Side-chain swaps in a minibinder against a DUF4625 protein

The target is a DUF4625 domain-containing protein from Bacteroidales. Its site combines a short helical stretch, neighbouring loops and charged residues on strands.

Target sequence: MRAYVFILMAITGTMLMSCHDTTEGYLKTDSARYVPDTMEIRLQLDETLDAYRMHNMAPWVSPKLQGVIGTSPIEFEVVEVEATEGGNAELFRHLVNVRGGGRMEFPLISDITPGRYRVSLRVFNEGYSHIVKDVFTFIVK

The binder has 63 residues, arranged as two helices joined by a loop.

Starting sequence: QEKLIQKLKNEIKQLQQFLQDMEQYRQEQQGQQGQQENYMDEDDKYYYGFMQNMLEDLKKKLQ

Here is the predicted structure of the unmutated complex.
């Protein structure tokens, strides 16, 4: 919708509406990054280290994705997962969820295998879509 | 055991750093223009509190 409204405004509005094109959408992901950009997941939960996590059945949680600038709402989806040998990228992709702001969650208990899982995201709003490749790594141990 | 104590200290340090980064990120977002869109502040409040509680639980285990 907004893309062709843009085209229509270019055709018909050049004479009338030069000053207020701030209603145009945009999305910039050139500086998109997580800080930190890795995290560890323990398959063998430690009764001491993970007690609170286990008590609450809480997922493993990443930071939010920084450096995304654009018109709201901005949405995030996982588009690719690559795994080291022995990993199960398809299962990881099925199990990982991404929430608002790019915060990712991974279940506390699952059948995932050890490995390094590199995640690529699609970051998009109504008018724009960008791939941020290999932006985060889960280290499953 | 000494290995467990070291693992606890390492985990505490990682949680402390994560909480510090979350707070710095929030302060930067509040003070900037050209912002990111509608993040749910309630989500951040939940995870910040959860991580603080986990940190306190780990600290008690060192005592």
């Amino acid at each position: 919708m907004r893309a062709y409204v843009f085209i229509l405004m270019a055709i018909t509005g050049t004479m009338l509406m030069s000053c207020h094109d701030t209603t145009e959408g945009y999305l910039k992901t050139d500086s998109a990054r997580y800080v930190p950009d890795t995290m560890e997941i323990r398959l063998q939960l430690d009764e001491t280290l993970d007690a609170y996590r286990m008590h609450n059945m809480a997922p493993w949680v990443s930071p939010k994705l920084q450096g995304v600038i654009g018109t709201s709402p901005i949405e995030f989806e996982v588009v690719e997962v690559e795994a080291t040998e022995g990993g199960n990228a398809e299962l990881f992709r099925h199990l990982v969820n991404v929430r608002g702001g790019g915060r990712m969650e991974f279940p506390l208990i699952s059948d995932i295998t050890p490995g390094r899982y590199r995640v690529s995201l699609r970051v998009f709003n109504e008018g724009y879509s960008h791939i941020v490749k290999d932006v985060f790594t889960f280290i499953v141990k | 055991q000494e290995k467990l104590i070291q693992k606890l200290k390492n985990e505490i340090k990682q949680l402390q750093q994560f909480l510090q980064d979350m707070e710095q990120y929030r302060q930067e977002q509040q003070g900037q223009q050209g912002q990111q869109e509608n993040y749910m502040d309630e989500d951040d409040k939940y995870y910040y509190g959860f991580m603080q509680n986990m940190l306190e639980d780990l600290k008690k285990k060192l005592q």

At the outset, the binder's first helix sets Leu4, Lys7 and Leu8 against target Thr48 and Leu49, and Phe18 against target Ser62 and Pro63. Its second helix runs past target Tyr52 and Val61 and presents Asp43 and Asp44 to a basic patch made of target Lys64, Arg99 and Arg103. Each step makes one or more swaps in the parent, the best binder up to that point, and is judged against it. All structures and effects come from a prediction model, and real binding may differ.

The first step, p.Tyr47His/p.Leu58Phe, is predicted to be harmful. Both positions lie in the second helix. Histidine keeps the tyrosine's contacts with target Val61 and Arg103 but lacks its hydrogen bond to Glu105, while phenylalanine rests on target Leu49 as leucine does. Binder Glu11 also loses its salt bridge to target Arg53. Neither swap can be blamed alone, and both are dropped.

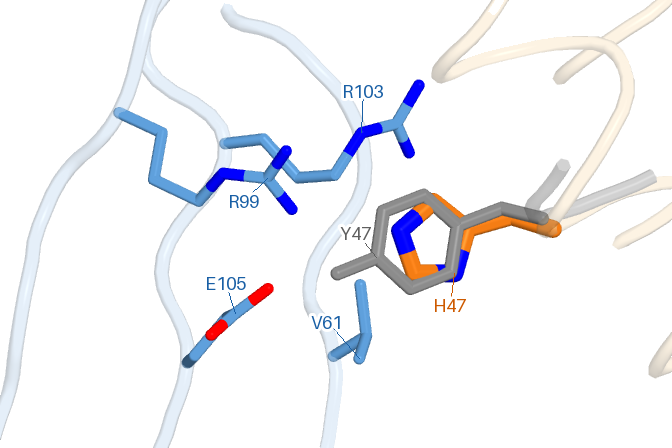
The p.Tyr47His swap, with the old side chain in gray, the new in orange, and target Val61, Arg99, Arg103 and Glu105 in blue. The close-ups each come from a single predicted structure, whose polar contacts are dashed; the discussion ignores those that don't recur across predictions.

For p.Asn53Leu/p.Lys61His, the predicted effect is negative. These second-helix positions still touch target Tyr52 and Thr48, respectively, but their hydrogen bonds to Tyr52 and the Thr48 backbone disappear. A new contact between binder Asp57 and target Tyr52 apparently does not compensate, and the parent stays.

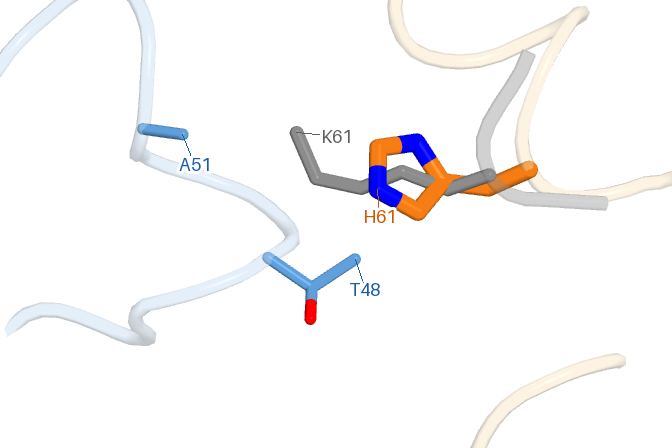
The p.Lys61His swap beside target Thr48 and Ala51.

The swap p.Met22Glu is predicted to stabilize the complex. Methionine, in the first helix, only grazes target Arg103. Glutamate forms a salt bridge with it and a hydrogen bond to the backbone of target Lys64, so a carboxylate seems to suit this basic patch. The gain comes even though binder Lys61 loses its hydrogen bond to target Thr48. Glu22 is carried forward.

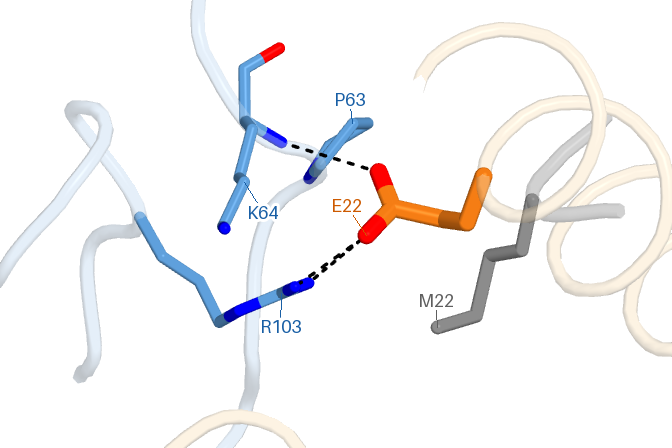
The p.Met22Glu swap with target Pro63, Lys64 and Arg103.

At the same position, p.Glu22Thr is predicted to be strongly harmful. Threonine makes no lasting contact with the target, forfeiting both the Arg103 salt bridge and the Lys64 backbone bond, and binder Phe18 comes away from target Ser62. With methionine long but neutral and threonine short and neutral, the position appears to reward reach combined with negative charge. Glu22 remains.

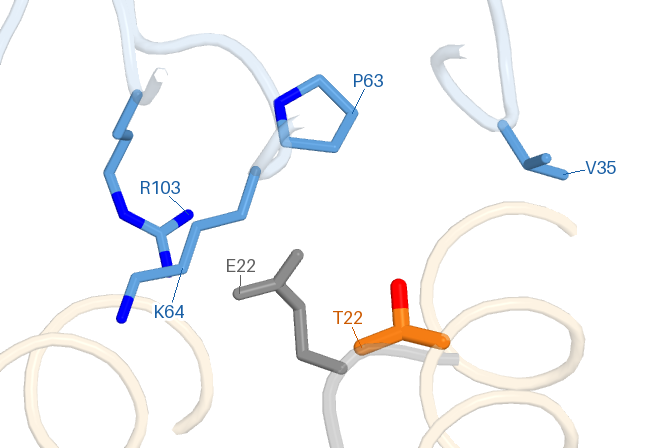
The p.Glu22Thr swap with target Val35, Pro63, Lys64 and Arg103.

Next, p.Leu58Val is predicted to destabilize the complex. Leucine, late in the second helix, lies against target Leu49, which the shorter valine scarcely reaches. Poorer hydrophobic packing is a likely cause, although the bond from binder Glu22 to the target Lys64 backbone is also lost. The parent keeps Leu58.

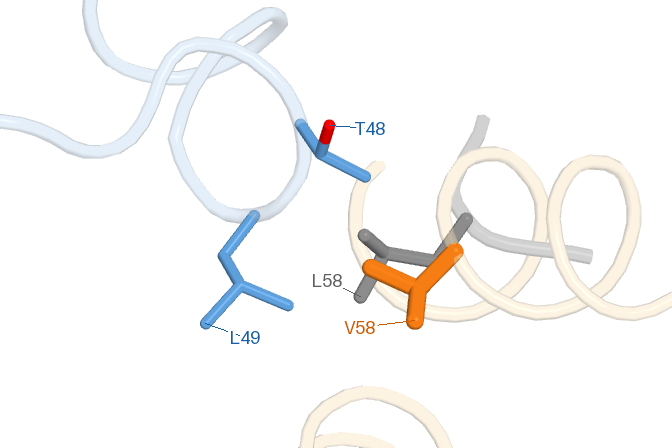
The p.Leu58Val swap near target Thr48 and Leu49.

The predicted effect of p.Tyr47Trp is positive. In this parent, tyrosine contacts target Val61, Arg99 and Arg103 and hydrogen-bonds to Arg99 and Glu105. Tryptophan gives up those bonds, keeps Val61 and Arg103, and spreads onto target Ala58 and Pro59. Covering this nonpolar loop surface with a broader ring seems worth more than the hydroxyl's interactions. Trp47 joins the parent.

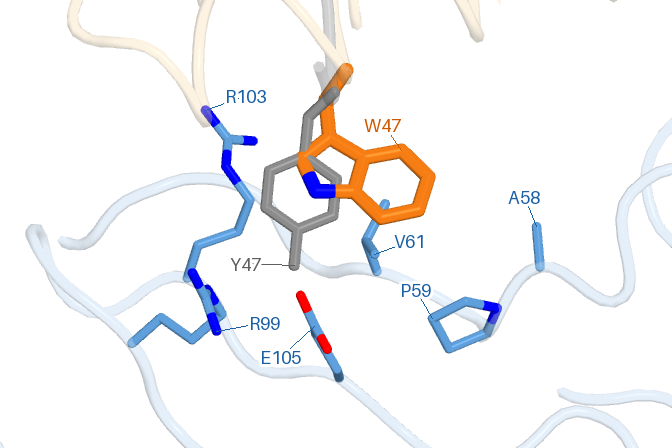
The p.Tyr47Trp swap among target Ala58, Pro59, Val61, Arg99, Arg103 and Glu105.

The step p.Met54Gln is predicted to be harmless, though no improvement. Methionine in the second helix touches target Tyr52 and Arg53, whereas glutamine retains only Tyr52, and binder Glu11 loses its salt bridge to Arg53 as well. That arginine may therefore contribute little. The swap is not adopted.

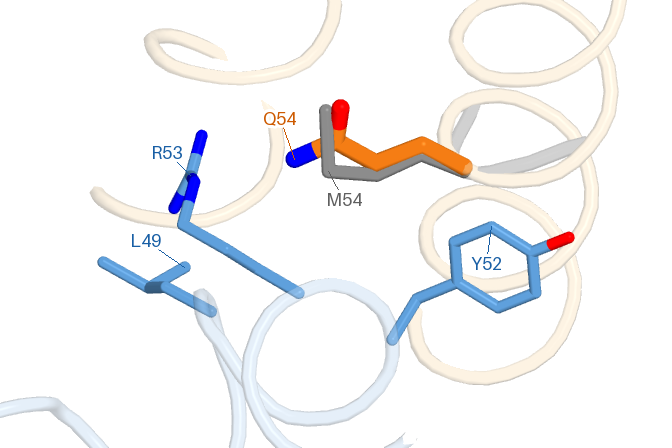
The p.Met54Gln swap beside target Leu49, Tyr52 and Arg53.

Together, p.Lys7Leu/p.Trp47Tyr have a negative predicted effect. Leucine in the first helix makes only glancing contact with target Leu49, where lysine sits closely. The restored tyrosine bonds to target Glu105 again but uncovers Ala58 and Pro59. This agrees with the earlier preference for tryptophan, although a cost at position 7 cannot be excluded. Both swaps are discarded.

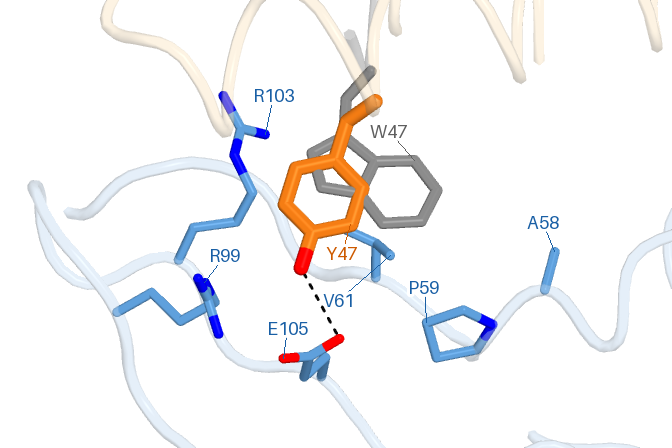
The p.Trp47Tyr swap among target Ala58, Pro59, Val61, Arg99, Arg103 and Glu105.

The swap p.Phe50Met is predicted to be harmful. From the second helix, phenylalanine spans target Tyr52, Arg53, Asn56 and Ala58, of which methionine keeps Tyr52 and Ala58. Nearby, binder Asn53 loses its hydrogen bond to Tyr52. A flat, rigid ring probably covers this surface better than a flexible chain, and Phe50 stays.

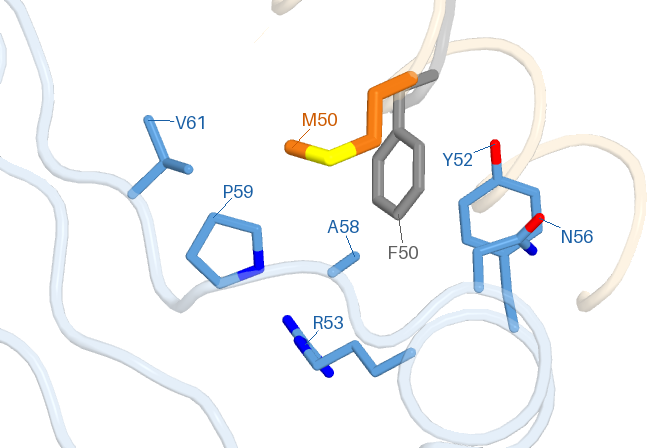
The p.Phe50Met swap facing target Tyr52, Arg53, Asn56 and Ala58.

The pair p.Asp21Ser/p.Met51Tyr is predicted to be helpful. Both original residues only skim the target. Serine, in the first helix, meets target Pro63 and hydrogen-bonds to the Val35 backbone and to Gln66, which also bonds to the serine's backbone and to binder Gln24. Tyrosine, in the second helix, lies on target Val61 and bonds to its backbone, while binder Phe18 now reaches Val61 too. Each hydroxyl plausibly helps anchor the target's loops, but this step cannot divide the credit. Both swaps pass into the parent.

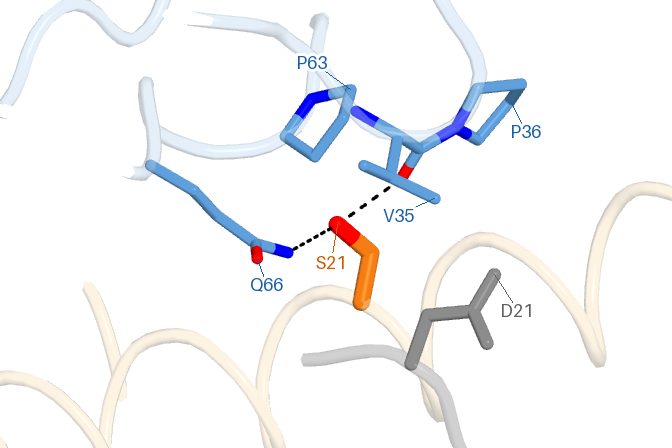
The p.Asp21Ser swap with target Val35, Pro36, Pro63 and Gln66.

With p.Asp43Glu, the predicted effect is neutral. The longer acid, near the start of the second helix, pairs with target Arg99 in place of Arg103. Trading one arginine for another seems an even exchange, and the parent is unchanged.

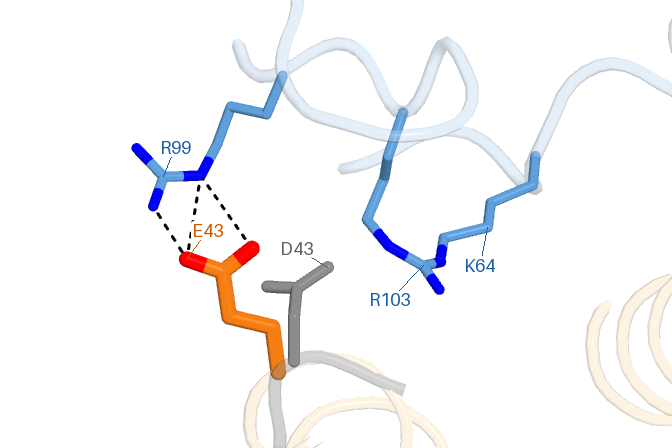
The p.Asp43Glu swap near target Lys64, Arg99 and Arg103.

The swap p.Gln20Ala is predicted to be harmless. Neither side chain at this first-helix position engages the target in a sustained way, which probably explains the indifference. Gln20 is retained.

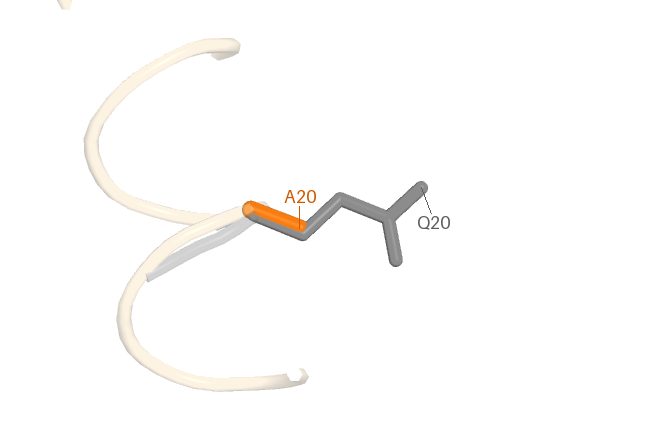
The p.Gln20Ala swap, with no target residue near enough to draw.

The step p.Asp41Tyr/p.Asp44Leu is predicted to destabilize the complex severely. In the parent, loop residue Asp41 pairs with target Lys64, and Asp44 with both Lys64 and Arg103. After the swaps, the binder shifts on the target: Tyr41 finds no stable partner, Leu44 lands on target Tyr52, and binder Leu4 leaves target Thr48. The acids likely help hold the binder in register, though their separate roles are untested. Both aspartates stay.

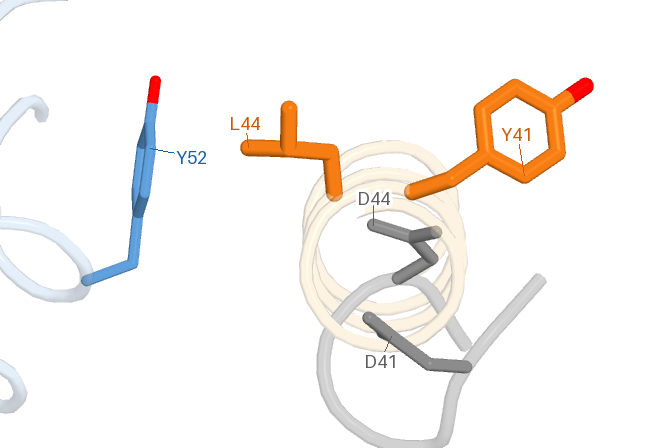
The p.Asp41Tyr/p.Asp44Leu swaps with target Tyr52, the old binder superimposed on the new pose.

For p.Lys7Asp/p.Asp43Glu, little change is predicted. Aspartate keeps the lysine's contact with target Leu49. Glu43 again moves from target Arg103 to Arg99, this time close to the like charge of target Glu105, with no evident net penalty. Neither swap is taken up.

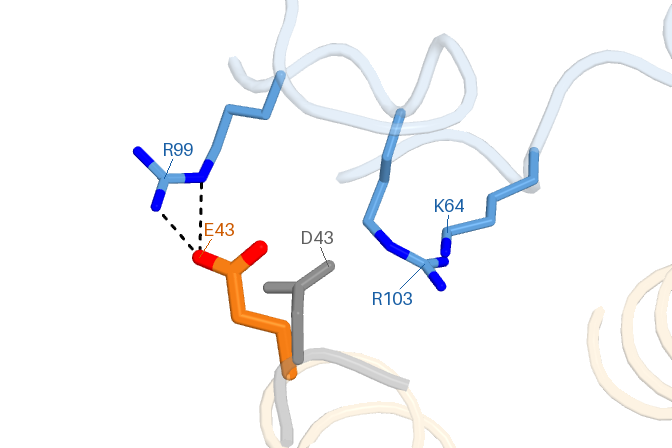
The p.Asp43Glu swap of this pair, with target Lys64, Arg99 and Arg103.

The predicted effect of p.Ser21Thr is negative. Threonine preserves the bond to the target Val35 backbone and the contact with Pro63, and adds packing against Val35. However, target Gln66 loses its hydrogen bonds to this position and to binder Gln24. The extra methyl group may disturb a polar network that serine supports and the original aspartate does not. Ser21 is kept.

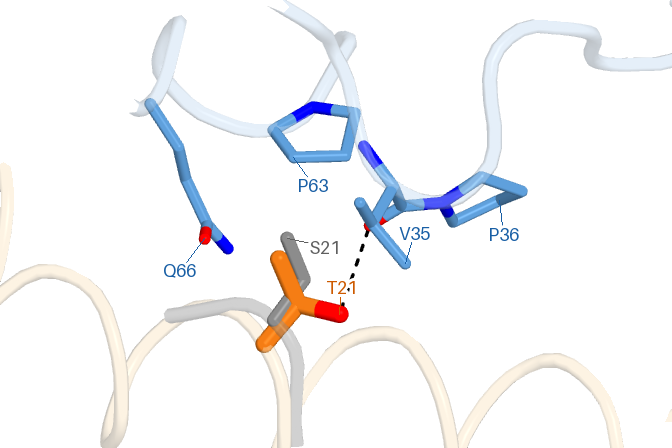
The p.Ser21Thr swap with target Val35, Pro36, Pro63 and Gln66.

In the binder's loop, p.Asn38Pro is predicted to be harmless. Neither residue holds a contact with the target, and the loop appears to tolerate proline's restricted backbone. The parent stands.

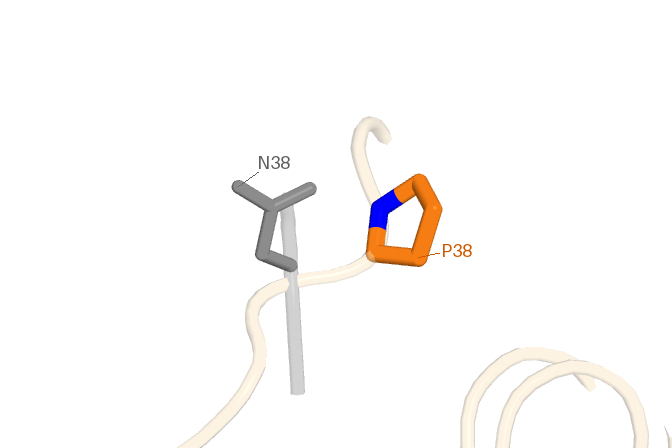
The p.Asn38Pro swap, with no target residue close enough to show.

Made alone, p.Lys7Asp has a neutral predicted effect. Either residue lies against target Leu49, so the sign of the charge seems unimportant here, in line with the earlier paired step. Lys7 remains.

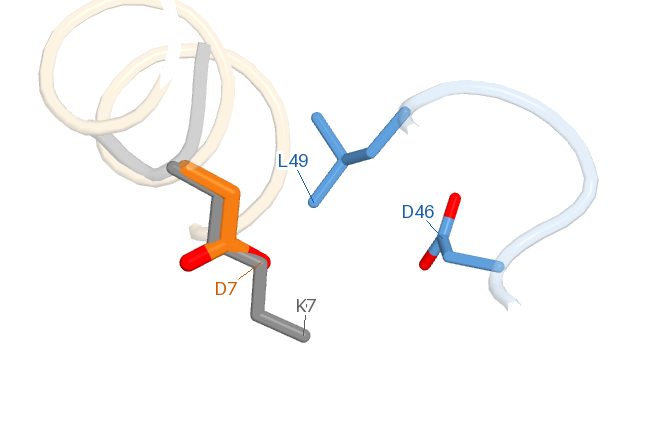
The p.Lys7Asp swap beside target Asp46 and Leu49.

The swap p.Asn53Phe is predicted neither to stabilize nor to destabilize the complex. Phenylalanine stays against target Tyr52 without the asparagine's hydrogen bond, and binder Lys7 gains a salt bridge to target Asp46. The hydrogen bond thus looks replaceable, and its loss alone may not explain the earlier cost of p.Asn53Leu/p.Lys61His. The swap is left out.

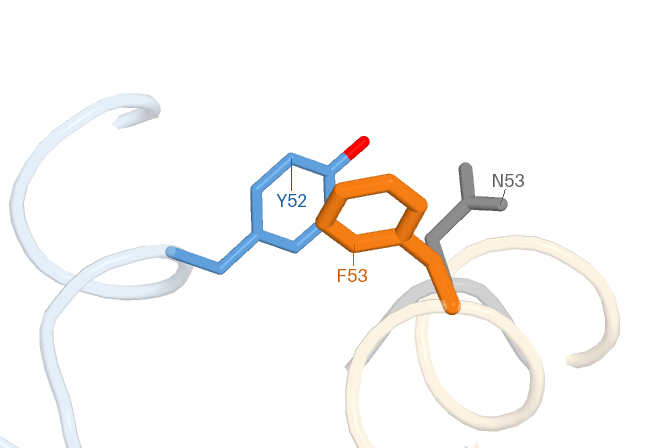
The p.Asn53Phe swap against target Tyr52.

The best design overall carries p.Asp21Ser/p.Met22Glu/p.Tyr47Trp/p.Met51Tyr. Relative to the start, the predicted effect is strongly positive, and the interface is modelled with confidence.

Final sequence: QEKLIQKLKNEIKQLQQFLQSEEQYRQEQQGQQGQQENYMDEDDKYWYGFYQNMLEDLKKKLQ

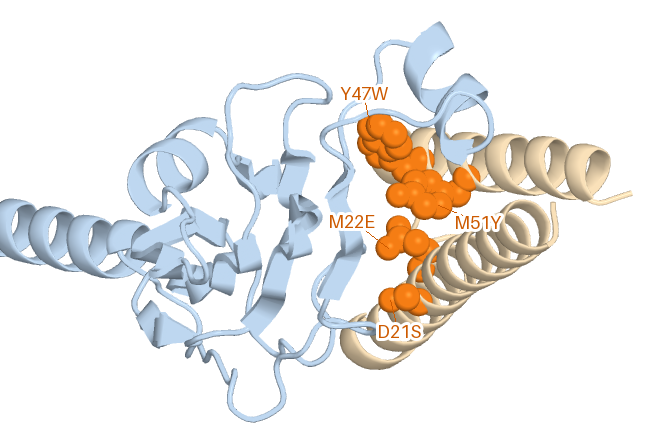
The whole final complex, with the target in pale blue, the binder in pale orange and the changed side chains as orange spheres.

The predictions favor a binder that meets the target's basic patch around Lys64 and Arg103 with acids: glutamate at binder position 22, aspartates at 41 and 44, and either acid at 43. Beside this patch they favor broad aromatic side chains, with binder Trp47 over target Ala58, Pro59 and Val61, and binder Phe50 over target Tyr52, Asn56 and Ala58. Binder Ser21 and Tyr51, introduced together, supply hydrogen bonds to the target's loops, the small serine also engaging target Gln66. Binder position 58 is best served by a nonpolar side chain long enough to reach target Leu49.

Binder positions 7, 20, 38, 53 and 54 each tolerate the single swap tried there, without gain. The changes to avoid are, above all, replacing Glu22 with a short neutral residue or removing the acids at 41 and 44 together. The predictions also disfavor smaller side chains at 47, 50 and 58, and a branched one in place of Ser21.